Q: The target is the DNA/RNA-binding protein Alba, from unclassified Methanomassiliicoccales.

Target sequence: MFEGNVMFVGKKPIMSYVLTAVPKLEELGGLTVRARGMSISKAVDIALILQDRYVKECHIDAIDIRTEVLDGENGEKVKVSSIEIRLSSPVTTAK

Starting minibinder: DEEDEEITVEEGNRIFEQLLERMRGLLDPKFQAYMRRRFPRLLRAFAEAEGGGSGDYTFTAAEFREFLRNFIDAMAEIWEEEQAQQ

Co-folded model of the target and the binder:
């Protein structure tokens, strides 16, 4: 159901991702965090920091891990690990 | 070092407001309003997370500049996403 709000974790500082994610969780009710390879542990850190300290009502709804196949510089195929962490936050529905 | 800059959350909010005033006319007013609305909440959340809930956490100038850069980068990214969808 939730597809359009994906945050790809790269080389920016963790706090940049956290500060992007808080409004999305509070205002849109959800966010999917994606990362590959070395960034996977960073994605996990981001999700836990959000849940523990910034948006304490958010929930980790799903975690998907998989192998992705990418093209290397010489045309070779390279396999990498990837993670997708689906977060949701209760949005108060007006009565 | 021997310089001992201590920036409180209240001073940080004032510094941010001064920055926005200097940039008046350079940024979309809606983007400035978006940042102004979120900065105090996020600065206090950061201070509470780093200070363990203490009310007296202070920033060095370097720490505050790093937070400010991360905050502006985050808000700009959200803003650009919204513009691309409109």
């Amino acid at each position: 159901m939730f597809e359009g709000n994906v945050m790809f974790v790269g080389k920016k500082p963790i706090m940049s991702y956290v500060l992007t994610a808080v409004p999305k969780l509070e205002e849109l009710g959800g966010l999917t965090v994606r990362a590959r390879g070395m960034s996977i542990s960073k994605a996990v850190d981001i999700a836990l920091i959000l849940q523990d300290r910034y948006v304490k009502e958010c929930h980790i709804d799903a975690i998907d891990i998989r192998t992705e196949v990418l093209d290397g510089e010489n045309g070779e195929k390279v396999k990498v690990s990837s993670i997708e962490i689906r977060l949701s936050s209760p949005v108060t529905t007006a009565k | 070092d021997e310089e001992d800059e201590e920036i409180t959350v209240e001073e940080g909010n004032r510094i941010f407001e001064q920055l926005l005033e200097r940039m008046r006319g350079l940024l979309d007013p809606k983007f400035q309003a978006y940042m102004r609305r979120r900065f105090p909440r996020l600065l206090r959340a950061f201070a509470e997370a780093e200070g363990g809930g203490s009310g007296d956490y202070t920033f060095t100038a370097a720490e505050f500049r790093e937070f400010l850069r991360n905050f502006i980068d985050a808000m700009a990214e959200i803003w650009e996403e919204e513009q691309a969808q409109q």

A: Every structure and binding outcome here is a prediction from a modeled interface, not a measurement.

Q: Is the I78A version a better binder than the starting design?

A: No, it is predicted to be poorer. In the binder's third helix, I78 rests against target T20 and P23. With alanine, the complex cannot be modeled with confidence, perhaps because a lone methyl group cannot reach that patch. The starting design remains the current lead.

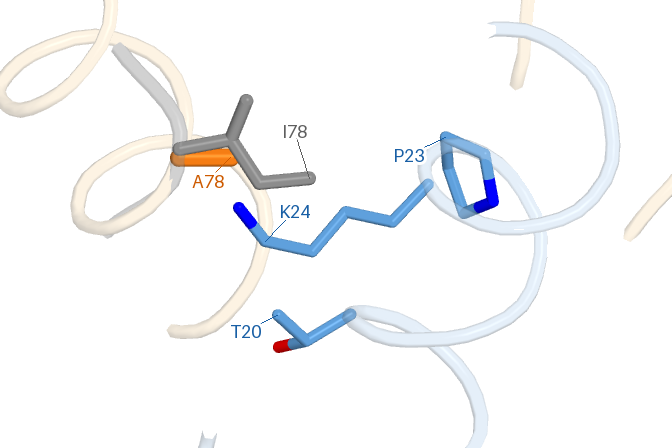
I78A is overlaid on the earlier pose near target T20, P23 and K24, with the old side chain gray, the new one orange and target residues blue. Throughout, dashed lines are the polar contacts of just the one model drawn; some don't hold up in repeat predictions, and the text doesn't count them.

Q: Is the A49L variant a stronger binder?

A: No, it is expected to be weaker. A49, in the binder's second helix, sits against target R53 and Y54 and hydrogen-bonds to R53 through its backbone. Leucine leaves the binding mode uncertain. Its branched, nonpolar side chain may fit poorly beside the charged arginine.

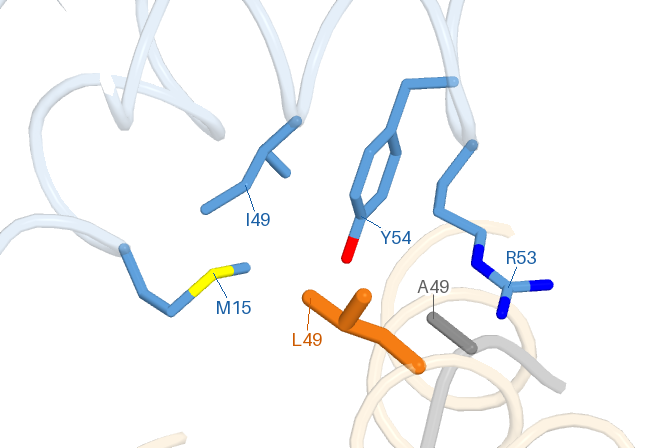
A49L is shown with target M15, I49, R53 and Y54.

Q: Could F46I/A74G cost the binder some of its grip?

A: Yes, the predicted grip loosens greatly. Binder F46, in the second helix, contacts target M15, while A74, in the third, lies against target L19 and T20. The variant has no dependable placement. Losing the ring or introducing a helix-loosening glycine could each be responsible.

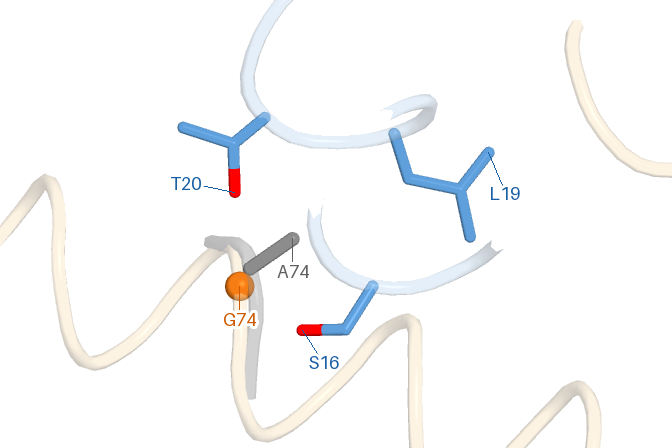
A74G is overlaid on the earlier pose beside target S16, L19 and T20.

Q: Does F67H improve recognition of the target?

A: No, modeled recognition worsens sharply. F67, in the binder's third helix, meets target L19, and with histidine no clear arrangement emerges. A smaller, more polar ring is probably a poor partner for leucine.

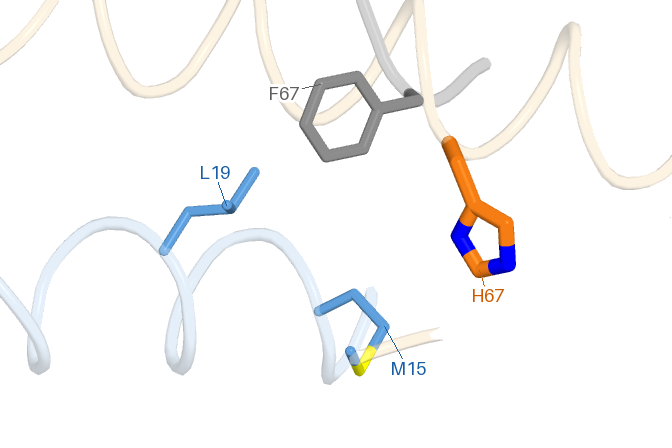
F67H is shown with target M15 and L19.

Q: Is F46Q/F71M a better binder than the current lead?

A: No, it is predicted to be far poorer. Binder F46 loses the ring that meets target M15, and F71, in the third helix, loses one that only grazes target L19. The resulting complex is uncertain. Polar glutamine may suit the methionine badly, or F71 may support the binder's fold, but this step cannot separate them.

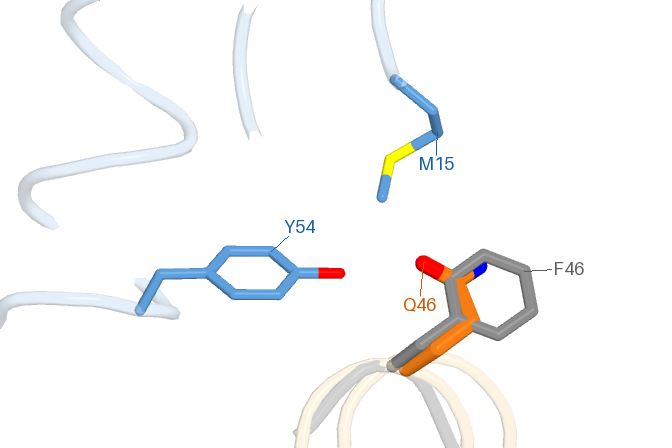
F46Q is overlaid on the earlier pose near target M15 and Y54.

Q: Is the E66H/A74V variant a stronger binder?

A: No, it is computed to be much weaker, with no reliable binding mode. E66, in the binder's third helix, only brushes target P13, whereas A74 sits directly on target L19 and T20. Crowding by valine is plausible, though histidine may share the blame.

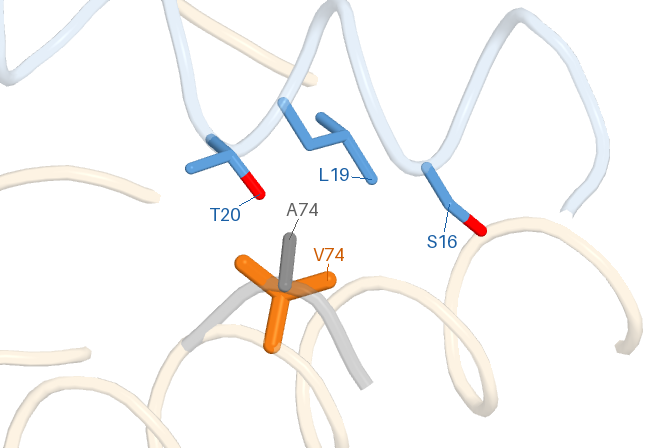
A74V is shown with target S16, L19 and T20.

Q: Could A45L cost the binder some of its grip?

A: No, the predicted grip tightens greatly. Position 45, in the binder's second helix, contacts target Y54 both before and after. Leucine probably covers more of the tyrosine ring than alanine can, burying more nonpolar surface while still favoring a helix. A45L is kept, and this design becomes the current lead.

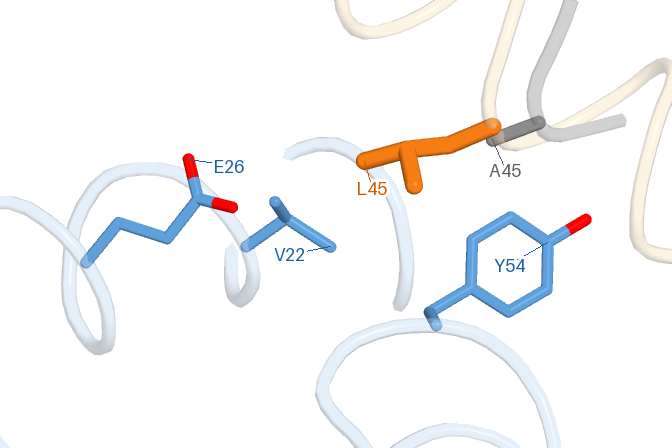
A45L is shown with target V22, E26 and Y54.

Q: Does Q85R improve recognition?

A: No, predicted recognition is essentially unaffected. Q85, near the binder's C-terminus, has no lasting contact with the target, and arginine just skims target N5. That seems too slight to matter, and the change is not kept.

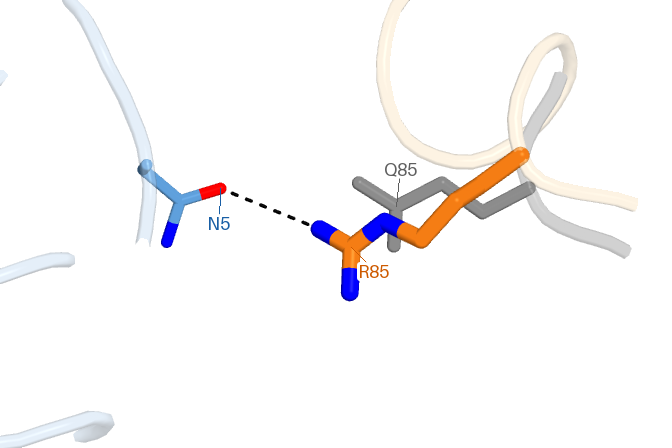
Q85R is shown with target N5.

Q: Is the I78V version a better binder than the current lead?

A: No, the models rate it poorer. Binder I78 spans target T20 and P23, but valine retains only T20. Together with the alanine result, this suggests that the position needs enough length to reach the proline.

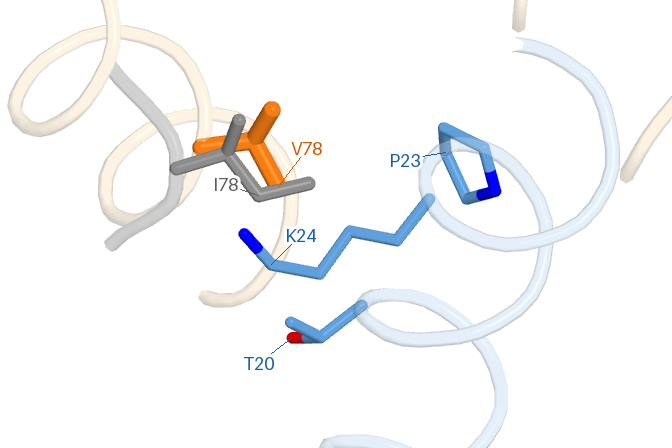
I78V is shown with target T20, P23 and K24.

Q: Is the A74N variant a stronger binder?

A: No, it is predicted to be much weaker. The close fit of binder A74 against target L19 and T20 gives way to an uncertain complex. Here position 74 changes alone, and asparagine probably brings both unwanted bulk and a polar amide into a tight, largely nonpolar space.

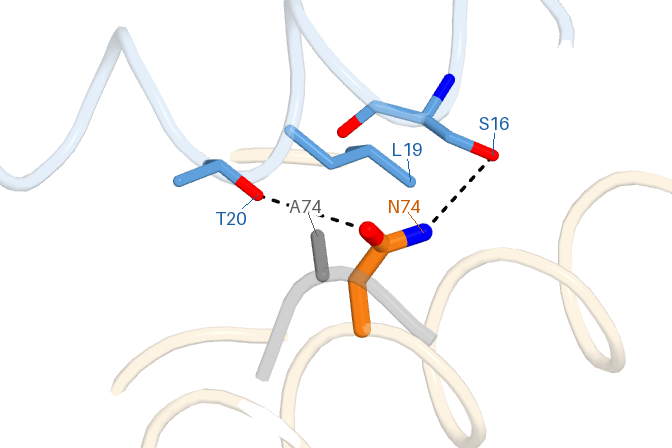
A74N is shown with target S16, L19 and T20.

Q: Could R38W/A49Q cost the binder some of its grip?

A: No, the modeled grip tightens. R38, in the binder's second helix, contacts target P23 and forms a salt bridge with E27. Tryptophan gives up that bridge but spreads across target V22, P23, E26 and E27, with a hydrogen bond to E27. Binder Y34 also gains packing and a hydrogen bond with that glutamate.

Binder Q49, like the alanine, lies against target R53 and Y54, and it hydrogen-bonds to the backbone of R53. The position therefore accepts a larger residue, so leucine's difficulty may be shape or polarity. Neither change can be credited alone. Both join A45L in the current lead.

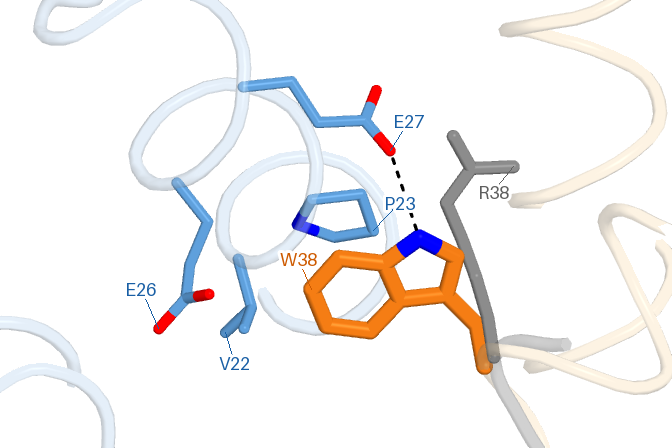
R38W is shown with target V22, P23, E26 and E27.

Q: Does N70L improve recognition?

A: No, recognition is expected to worsen. N70, in the binder's third helix, sits firmly against target M15 and S16. Leucine makes only glancing contact with those two and with target P13 and L19. The compact polar amide may fit better beside the serine, so asparagine stays.

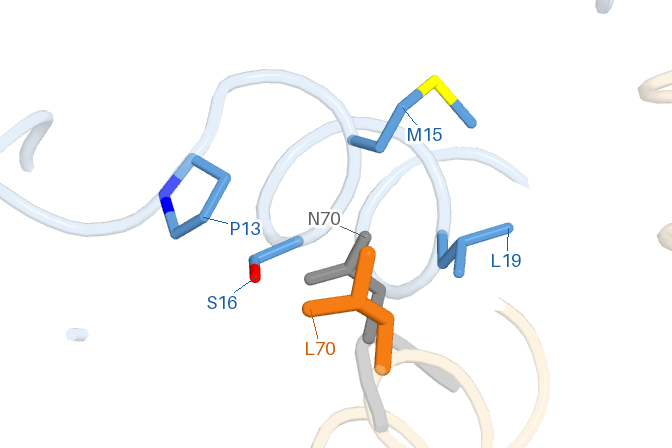
N70L is shown with target P13, M15, S16 and L19.

Q: Is I78A, made on the current lead, a better binder?

A: No, it is predicted to be far poorer. Alanine loses the hold on target T20 and P23 and makes no consistent contact of its own. Binder Y34 also loses its packing and hydrogen bond with target E27, which suggests that I78 helps seat the neighboring helix too.

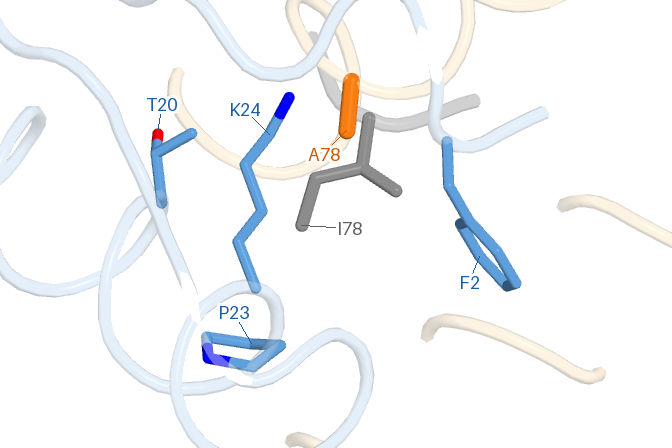
I78A is shown with target F2, T20, P23 and K24.

Q: Is the L42F variant a stronger binder?

A: No, it is computed to be much weaker. L42, in the binder's second helix, nestles against target L19 and V22. With phenylalanine, the models cannot place the binder reliably. Both residues are hydrophobic, so the larger, rigid ring is the likely obstacle.

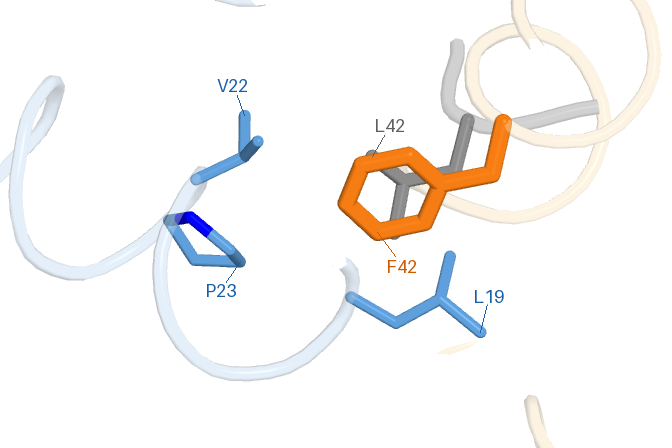
L42F is shown with target L19, V22 and P23.

Q: Could A74Y cost the binder some of its grip?

A: Yes, the predicted grip loosens greatly, and no trustworthy complex emerges. Tyrosine puts a large ring where binder A74 fits only a methyl group against target L19 and T20. As with asparagine, the likely problem is too little room between the helices.

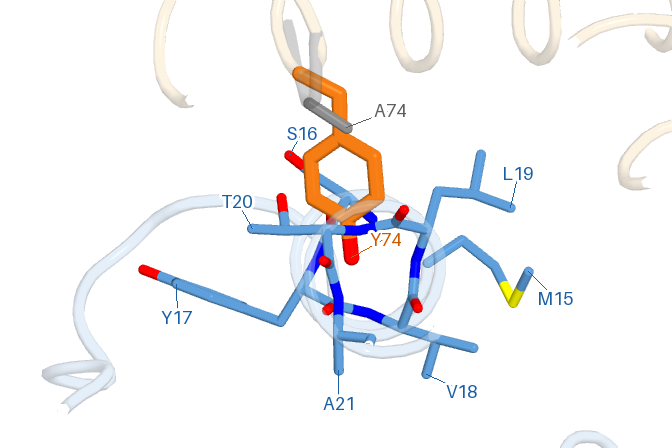
A74Y is overlaid on the earlier pose beside target residues M15 through A21.

Q: Does F46Y/A76R improve recognition?

A: No, modeled recognition is about the same. Tyrosine at binder position 46 keeps phenylalanine's contact with target M15. Position 76, in the third helix, does not engage the target as either alanine or arginine. Neither change is kept.

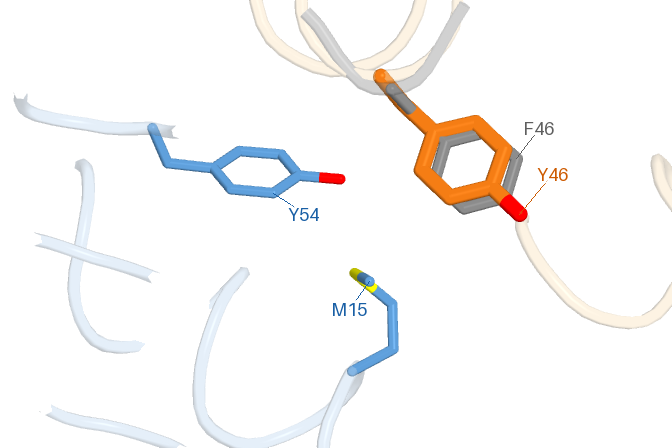
F46Y is shown with target M15 and Y54.

Q: Is F46Y alone a better binder than the current lead?

A: No, they are predicted to be on par. The ring still meets target M15, and its hydroxyl brings no evident benefit. Binder Q49 loses its hydrogen bond to the backbone of target R53 without an apparent net cost, which the contacts do not explain. F46 stays.

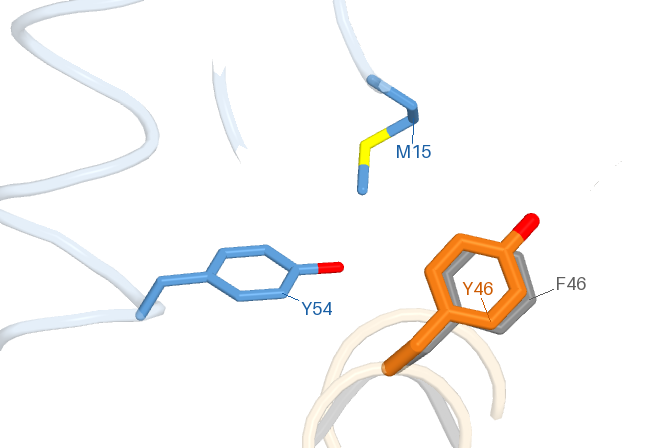
F46Y, as a single change, is shown with target M15 and Y54.

Q: Is the I72M variant a stronger binder?

A: No, it is expected to bind about as well. Neither isoleucine nor methionine at this position in the binder's third helix holds a contact with the target. The exchange of similar nonpolar residues appears tolerated, but it is not kept.

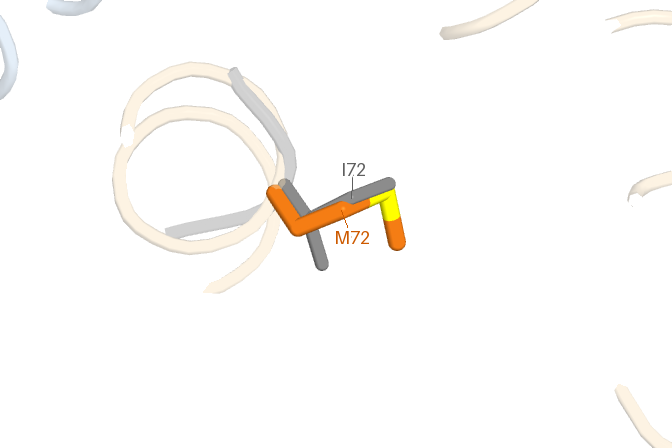
I72M is shown with no target residue close enough to draw.

Q: Could Q85R, made on the current lead, cost the binder some of its grip?

A: No, the predicted grip stays about as before. This time neither glutamine nor arginine maintains a target contact, consistent with the binder's tip contributing little. The current lead is unchanged.

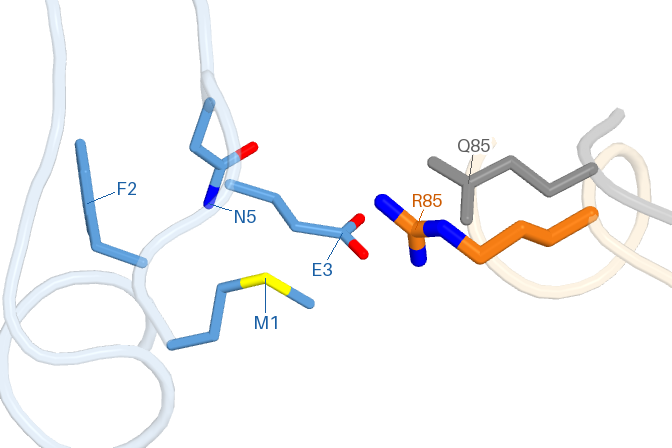
Q85R is shown with target M1, F2, E3 and N5.

Q: Which design is best overall?

A: The one carrying R38W/A45L/A49Q. It has a confidently modeled interface and is predicted to bind far better than the starting design.

Final sequence: DEEDEEITVEEGNRIFEQLLERMRGLLDPKFQAYMRRWFPRLLRLFAEQEGGGSGDYTFTAAEFREFLRNFIDAMAEIWEEEQAQQ

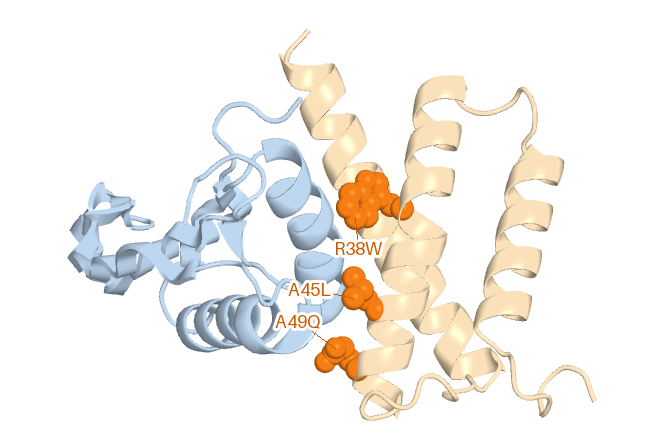
The final complex shows the target in pale blue, the binder in pale orange and side chains that differ from the start as orange spheres.

Q: What does this target want from a binder?

A: The predictions favor a closely fitted nonpolar center over the target helix bearing M15, L19, T20, V22 and P23. On the binder, that means leucine at 42, phenylalanine at 67, a small alanine at 74 and an isoleucine at 78 that reaches target P23. Phenylalanine and tyrosine both serve at 46, while asparagine is preferred to leucine at 70. The clearest gain from a single change comes from leucine at 45, against target Y54.

Around that center, they favor binder W38 and Q49 as a pair, with the tryptophan spread over target V22, P23, E26 and E27 and the glutamine beside target R53. In the final model, binder Y34 hydrogen-bonds to target E27, and binder R37, R41, E77 and E81 form salt bridges with target E27, E26, K12 and K24, respectively. None of those five binder positions is varied, so their individual value is unknown.

The predictions argue against enlarging binder positions 42 or 74, shortening 78, and using histidine at 67 or leucine at 49. Removing the ring at 46 is also suspect, though it is only tried alongside other changes. The changes at 72, 76 and 85 offer no evident gain. Added hydrophobic bulk appears to help only where the target has room for it.